# Side-chain changes in a minibinder against a Bacteroides caccae AAA-ATPase

The target was a predicted AAA-ATPase from Bacteroides caccae, and the sequence used may represent a single domain of it. The binder was a 65-residue minibinder.

Target sequence: MEKLEKDWVKYPVLHLDLNTEKYDIPESLENKLNGALVEWEKMYGAESSGKSLAMRFEGIIKRACRQEGQRVVILVEEYDKPMLQAIGDDALQKSFRNTLEAFYGALKS

Starting binder sequence: MTEAERIVEELARLVAEIFARDPGRRVLVFIVEPPDEDSPDPFTFGFEVTDPAQVEAKVSKALAQ

Here is the predicted structure of the unmutated complex.
Amino acid sequence: MEKLEKDWVKYPVLHLDLNTEKYDIPESLENKLNGALVEWEKMYGAESSGKSLAMRFEGIIKRACRQEGQRVVILVEEYDKPMLQAIGDDALQKSFRNTLEAFYGALKS
Amino acid sequence: MTEAERIVEELARLVAEIFARDPGRRVLVFIVEPPDEDSPDPFTFGFEVTDPAQVEAKVSKALAQ
């Protein structure tokens, strides 16, 4: 896209690609989500330590909306990969489901 | 250009880049609307994209809500 506008409208895009990790233990998903949150916190600020992944995500979204005064676009590639890789491992599936449901809960607030 | 058209243009380019690298990718998009006087709470529209050609229709439909 060619940039021609003097008052370029900039809205936040939070890009999460879940394809770049092997999801074989609970920590693999948590570390992937944490990595994305760390990058987004560089742009939109961080809260005090001790916040859950979901609370950090919610805070990033709120700060991005407030700071830019614009819509926030969230783009998730391969959103179902962790659950697909956990097929046949009930404990891992439950762990991943709990983590993902909590994390995506930030989008419902 | 309207804000909706700008979102469509940028998102379509991002999605096209994703599918150019891997046509089999599954992409979930969320658009979070900030609160305003008529809608005091933020709310989120979500949709899946499997082809960059879908972006214009799906974004326009979501933003017309």

The site centred on the target strand running from Val72 to Glu77. In the starting model, the binder's first strand paired with it through backbone hydrogen bonds, while the binder's first helix lay against target Val9, Tyr11, Val13 and Leu75. Salt bridges joined the binder to target Arg71 at one end of the strand and to Asp17, Glu77 and Asp80 at the other.

All structures and effects on binding were computed, and none was measured. Each design was built on, and compared with, the best one so far, called the reference.

## E10Q

With E10Q, the predicted association of binder and target held steady. Glu10, in the binder's first helix, had only grazed target Tyr11, whereas glutamine packed against both Trp8 and Tyr11. Elsewhere, binder Ile7 gained contact with target Arg71, and binder Arg26 lost its hydrogen bond to target Tyr79. Removing the charge while keeping a polar side chain of similar size brought no net benefit, and the starting design remained the reference.

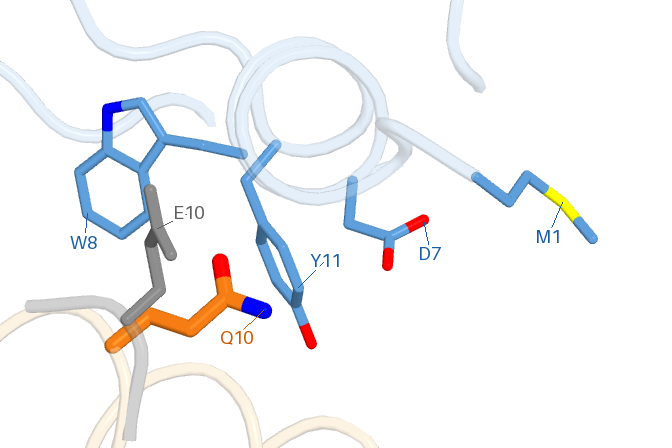
E10Q is shown with target Met1, Asp7, Trp8 and Tyr11, with the old side chain in gray, the new one in orange and target residues in blue. In every panel, a dashed line is a polar contact in that particular model; some don't hold up in repeat predictions, and the text doesn't count them.

## R6Q

R6Q left the binder no more or less sticky toward the target in the model. Arg6, a turn earlier in the same helix, had packed against target Val9, while the shorter glutamine merely brushed Lys10 and Tyr11. Binder Ile7 again reached target Arg71. The arginine's charge and packing appeared dispensable, but the change offered no advantage and was not kept.

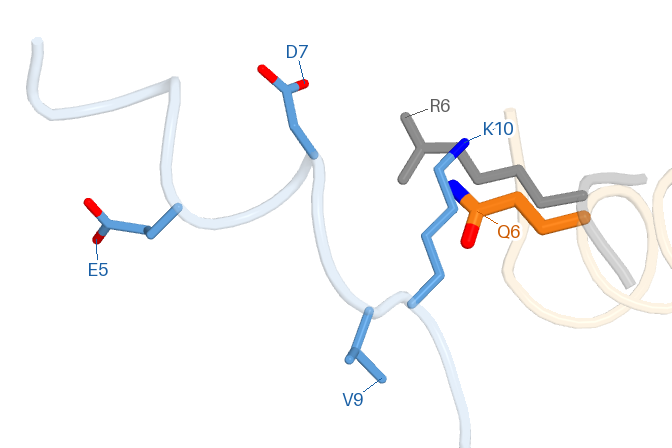
R6Q is shown beside target Glu5, Asp7, Val9 and Lys10.

## R6H

For the R6H variant, computed binding was on a par with the reference. In place of the arginine's packing on target Val9, histidine formed a hydrogen bond to that residue's backbone and rested against Tyr11. A hydrogen bond to a target loop may do little more than replace one to water, which could explain the lack of gain. Arg6 was retained.

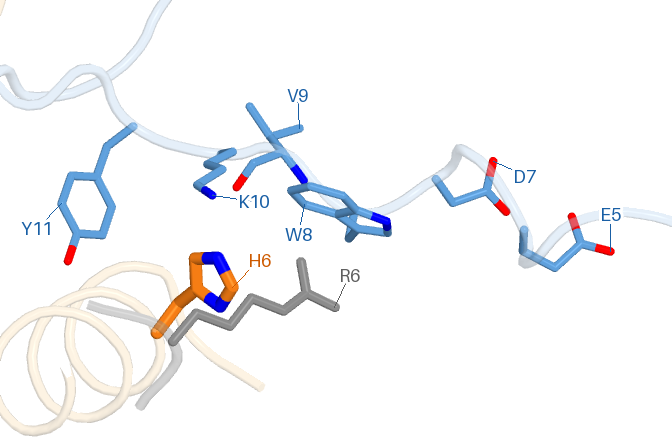
R6H is shown with target Glu5, Asp7, Trp8, Val9, Lys10 and Tyr11.

## L28Q

With L28Q, the modelled association was essentially unchanged. Leu28, in the binder's first strand, hydrogen-bonded to target Val76 backbone to backbone and packed against Tyr79. Glutamine preserved both interactions. This suggested that the position contributed largely through its main chain and could accept a polar side chain. The reference kept leucine.

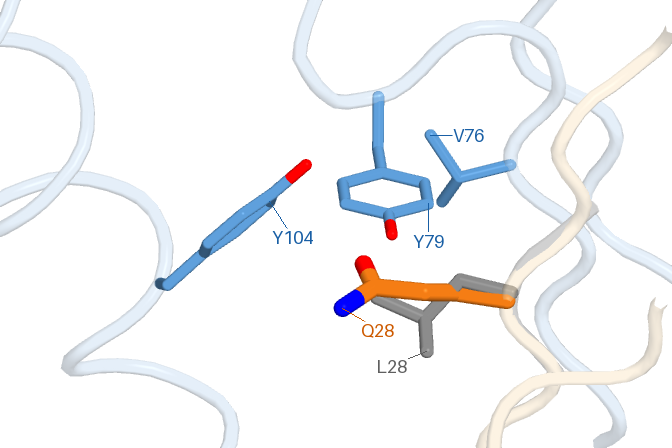
L28Q is shown near target Val76, Tyr79 and Tyr104.

## P42Y

P42Y was predicted to make the binder stickier toward the target. Pro42, in the loop before the binder's second strand, had made only marginal contact with target Ser109. Tyrosine extended to a target helix and packed against Lys62 and Cys65, and binder Ile7 gained contact with target Arg71.

That Ile7 contact had also appeared in designs with no gain, so the new helix packing was the likelier cause. An aromatic ring offers a broad surface to a cysteine and to the hydrocarbon part of a lysine. This design became the reference.

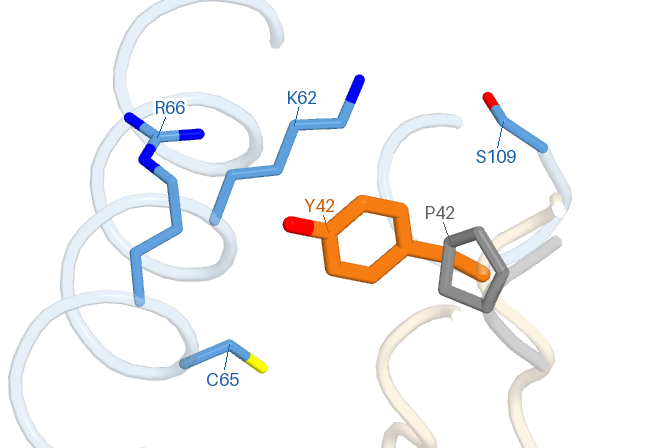
P42Y is shown with target Lys62, Cys65, Arg66 and Ser109.

## L11Y

Predicted binding of the L11Y variant showed a large loss relative to the reference. Leu11, in the binder's first helix, had packed against target Val73 and made a hydrogen bond from its backbone to target Tyr11. The new tyrosine lost both and packed only against target Tyr11.

New contacts of binder Arg25 with target Glu77 and of binder Phe30 with target Val76 did not compensate. The ring was probably too bulky for the space between the binder helix and the target strand, and the change was discarded.

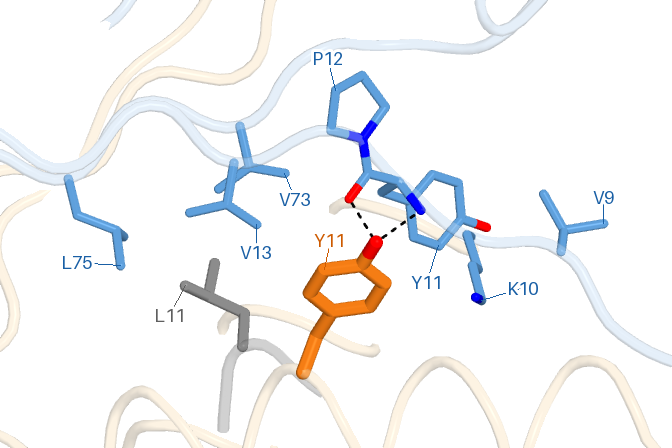
L11Y is shown among target Val9, Lys10, Tyr11, Pro12, Val13, Val73 and Leu75.

## R25L

With R25L, the association deteriorated in the prediction. Arg25, in the loop leading into the binder's first strand, had formed salt bridges with target Asp17 and Glu77 and packed against Asn19 and Glu78. Leucine kept only the Glu78 contact, and neighbouring binder Arg26 lost a hydrogen bond from its backbone to that glutamate. This acidic patch apparently suited a long, positively charged side chain better than a short hydrocarbon. Arg25 stayed.

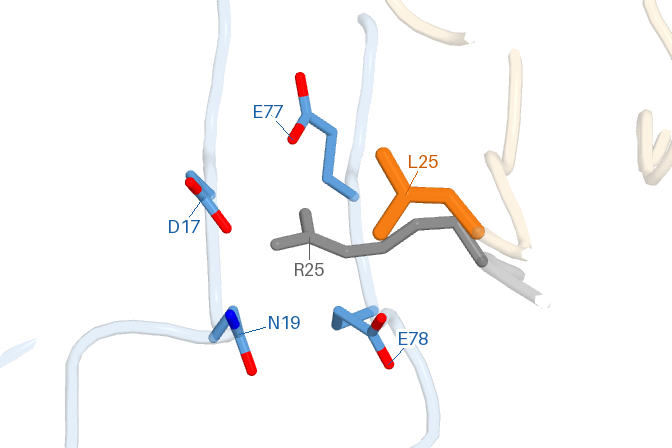
R25L is shown with target Asp17, Asn19, Glu77 and Glu78.

## R6M

R6M made no appreciable difference to the binder's computed stickiness. In the current reference, binder Arg6 had only a glancing contact with target Tyr11, and methionine packed against Lys10 instead. Charged, polar and hydrophobic residues had thus all performed alike here, as would be expected at a loosely engaged rim position. The change was not adopted.

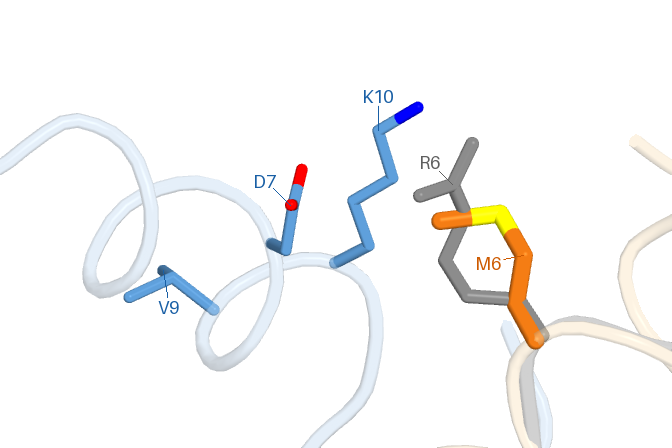
R6M is shown beside target Asp7, Val9 and Lys10.

## L11F

For L11F, modelled binding fell far below that of the reference. Phenylalanine kept the leucine's contact with target Val73 and added packing on target Tyr11, but the hydrogen bond from the binder backbone to that tyrosine disappeared.

Because phenylalanine has no hydroxyl, that group could not by itself account for the earlier L11Y result. Both variants introduced a rigid ring and lost the same hydrogen bond, pointing to a poor steric fit that may have displaced the helix. Leu11 was retained.

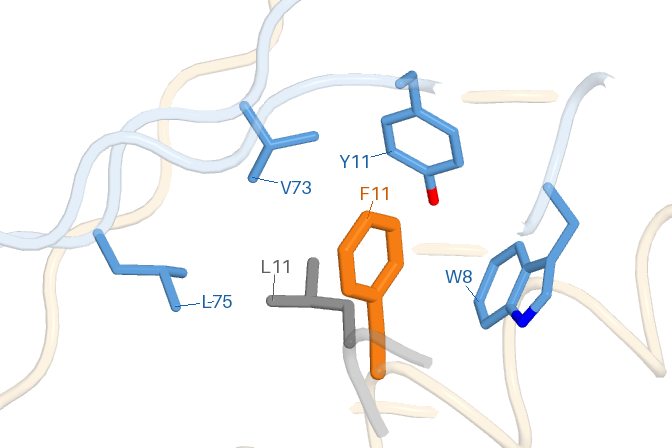
L11F is shown with target Trp8, Tyr11, Val73 and Leu75.

## E10F

With E10F, the predicted association improved. Binder Glu10 packed against target Tyr11 in the reference, and phenylalanine kept that contact while extending to Val13. Binder Glu3 also gained a hydrogen bond to target Tyr11, while binder Leu63 lost its packing on target Arg71.

Since glutamine at position 10 had been neutral, the gain probably came from covering the target's tyrosine and valine with a nonpolar ring, and not simply from removing a charge. This position evidently had room for bulk that the adjacent one lacked. The design, now P42Y+E10F, became the reference.

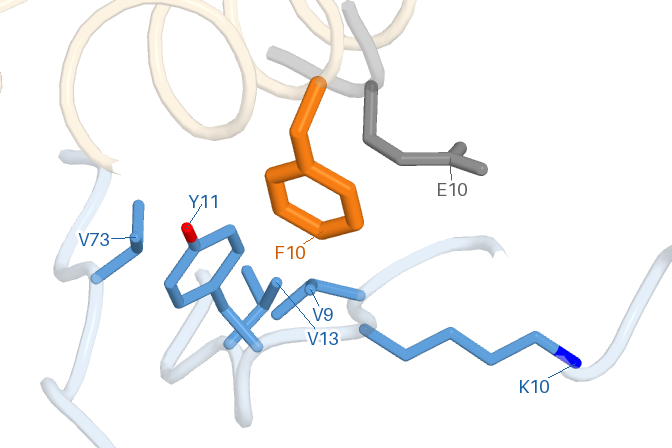
E10F is shown with target Val9, Lys10, Tyr11, Val13 and Val73.

## V29I

V29I left the binder about as sticky as before in the model. Val29, in the binder's first strand, had packed against target Leu75, whereas isoleucine only skimmed Val73, Ile74 and Leu75. Binder Ile18, Phe30 and Ile31 gained contacts with target Leu75, Tyr104 and Val73, respectively. The extra carbon seemed to redistribute the packing without improving it, and valine was kept.

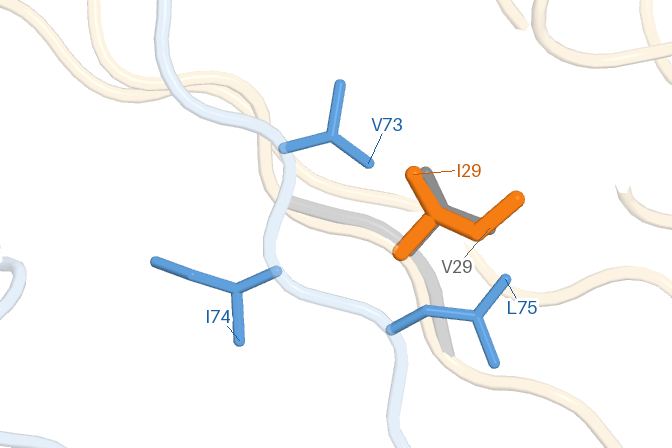
V29I is shown against target Val73, Ile74 and Leu75.

## E48K

Computed binding of the E48K variant showed a gain over the reference. Glu48, in the binder's second strand, had both packed against and hydrogen-bonded to target Tyr79, and lysine kept only the packing. Elsewhere, binder Ile18 gained contact with target Leu75, and binder Val32 with target Val72 and Ile74. Binder Val29 lost contact with target Leu75, and binder Tyr42 with target Cys65.

These contacts did not clearly explain the result. One possibility was that a positive charge better suited the surroundings of target Tyr79, which is flanked by Glu78 and Asp80, although the lysine formed no salt bridge. P42Y+E10F+E48K became the reference.

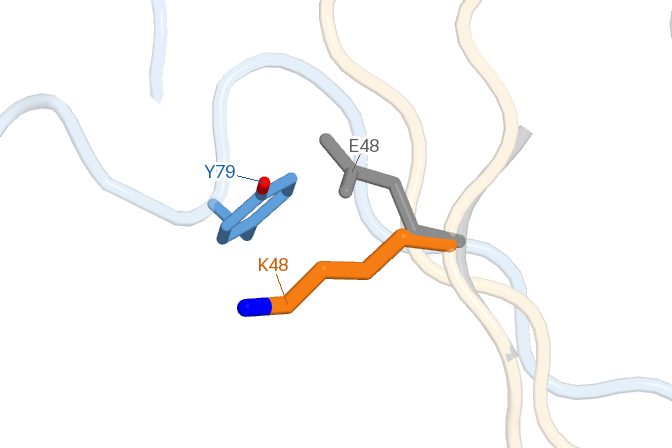
E48K is shown beside target Tyr79.

## I31V

With I31V, the modelled association held. Both isoleucine and valine, in the binder's first strand, packed against target Arg71. Binder Leu28 and Phe30 picked up target Tyr104, binder Val32 lost its packing on target Val72 and Ile74, and binder Tyr42 exchanged target Glu58 for Cys65. Either beta-branched residue appeared adequate for this strand position, and Ile31 remained.

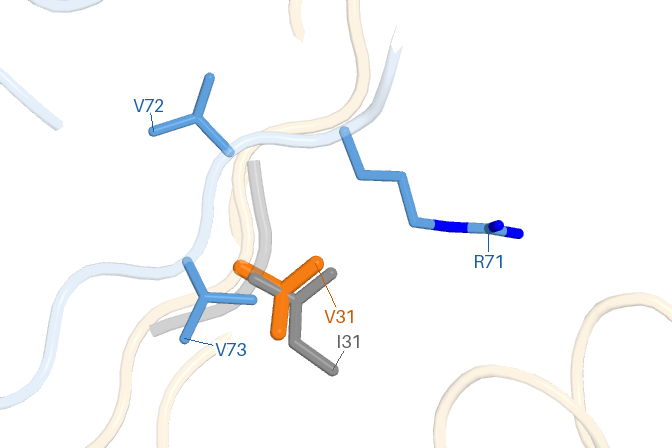
I31V is shown with target Arg71, Val72 and Val73.

## I18W

I18W was predicted to make the binder far less sticky toward the target. Ile18, late in the binder's first helix, had packed against target Leu75 and Glu77. Tryptophan kept both contacts and added His15, while binder Leu28 and Phe30 gained target Tyr104 and binder Val29 gained target Leu75.

However, binder Arg25 lost its salt bridge to target Asp17 and its packing on Asn19, and binder Phe10 lost contact with target Lys10. The large indole may have crowded Arg25 away from part of the acidic patch, echoing R25L. The change was discarded.

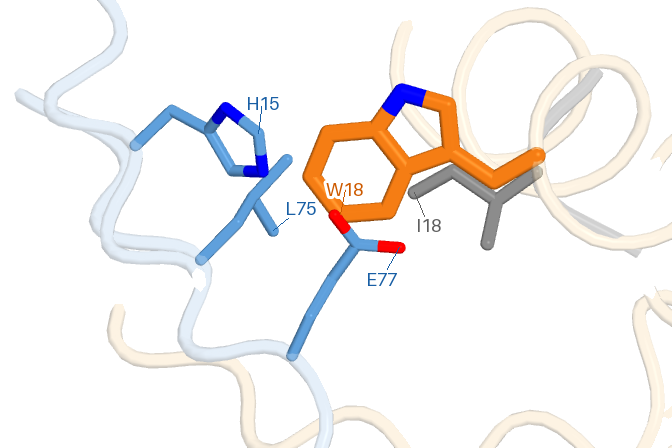
I18W is shown with target His15, Leu75 and Glu77.

## L63D

For L63D, predicted binding matched the reference. Leu63, in the binder's second helix, had been only just within reach of target Arg71. Aspartate made no lasting contact with the target, so the opposite charges did not yield a salt bridge. The position appeared peripheral, and leucine was retained.

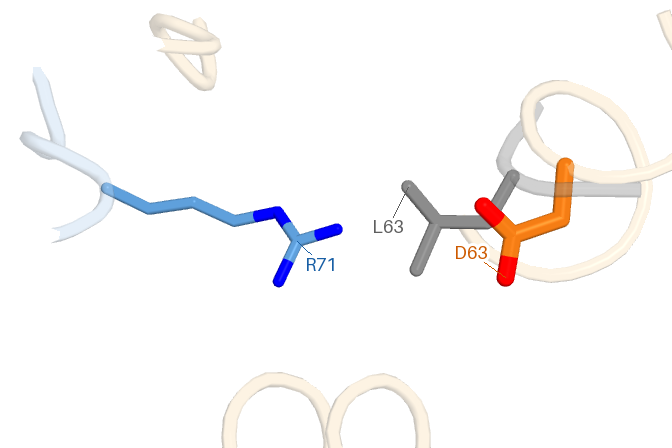
L63D is shown with target Arg71.

## Y42F

With Y42F, the computed association stayed about the same. In the reference, binder Tyr42 packed against target Glu58, Ile61, Lys62 and Ser109 and hydrogen-bonded to Ser109 and the backbone of Ala106. Phenylalanine lost those hydrogen bonds but still packed against Glu58, Ile61 and Lys62, and it contacted Leu107 and Lys108 in place of Ser109. Binder Phe30 also gained target Tyr104. The ring therefore seemed to matter more than the hydroxyl. Tyr42 was kept.

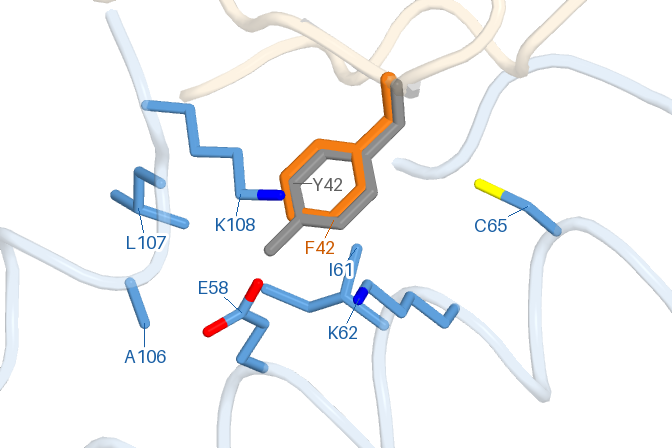
Y42F is shown with target Glu58, Ile61, Lys62, Cys65, Ala106, Leu107 and Lys108.

## The resulting design

The best design overall was P42Y+E10F+E48K. It was predicted to bind far better than the starting design, and its interface was modelled with confidence.

Final binder sequence: MTEAERIVEFLARLVAEIFARDPGRRVLVFIVEPPDEDSPDYFTFGFKVTDPAQVEAKVSKALAQ

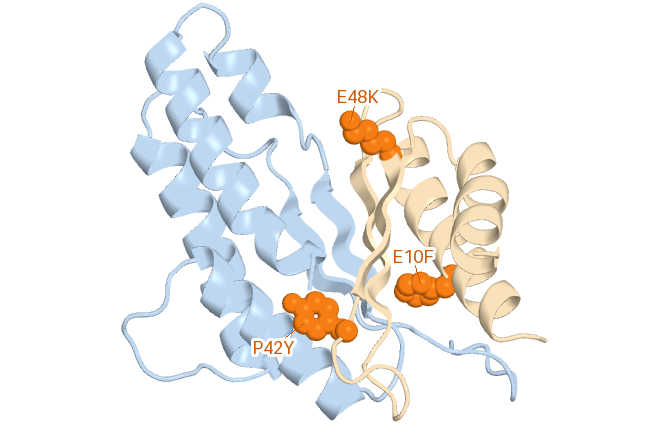
The whole final complex is shown with the target in pale blue, the binder in pale orange and the side chains that differ from the start as orange spheres.

## What the predictions favored

The final interface rested on backbone pairing of binder residues 26, 28, 30 and 32 with target Glu78, Val76, Ile74 and Val72. Binder Phe30 and Val32 added nonpolar packing, and binder Glu3 and Glu33 formed salt bridges with target Arg71, though these four residues were never varied.

Around this core, the predictions favored an aromatic ring at binder position 42, against the target helix bearing Ile61 and Lys62, and phenylalanine at position 10, over target Tyr11 and Val13. They favored arginine at binder position 25, facing target Asp17 and Glu77, and lysine over glutamate at position 48, beside target Tyr79. Binder positions 6, 28, 29, 31 and 63 tolerated the changes tried, without predicted benefit.

Binder positions 11 and 18, over target Val73 and Leu75, were best left with their aliphatic leucine and isoleucine. The changes to avoid were aromatic bulk at those two positions, even where it added contacts, and anything that cost Arg25 its salt bridges to the target's acidic patch.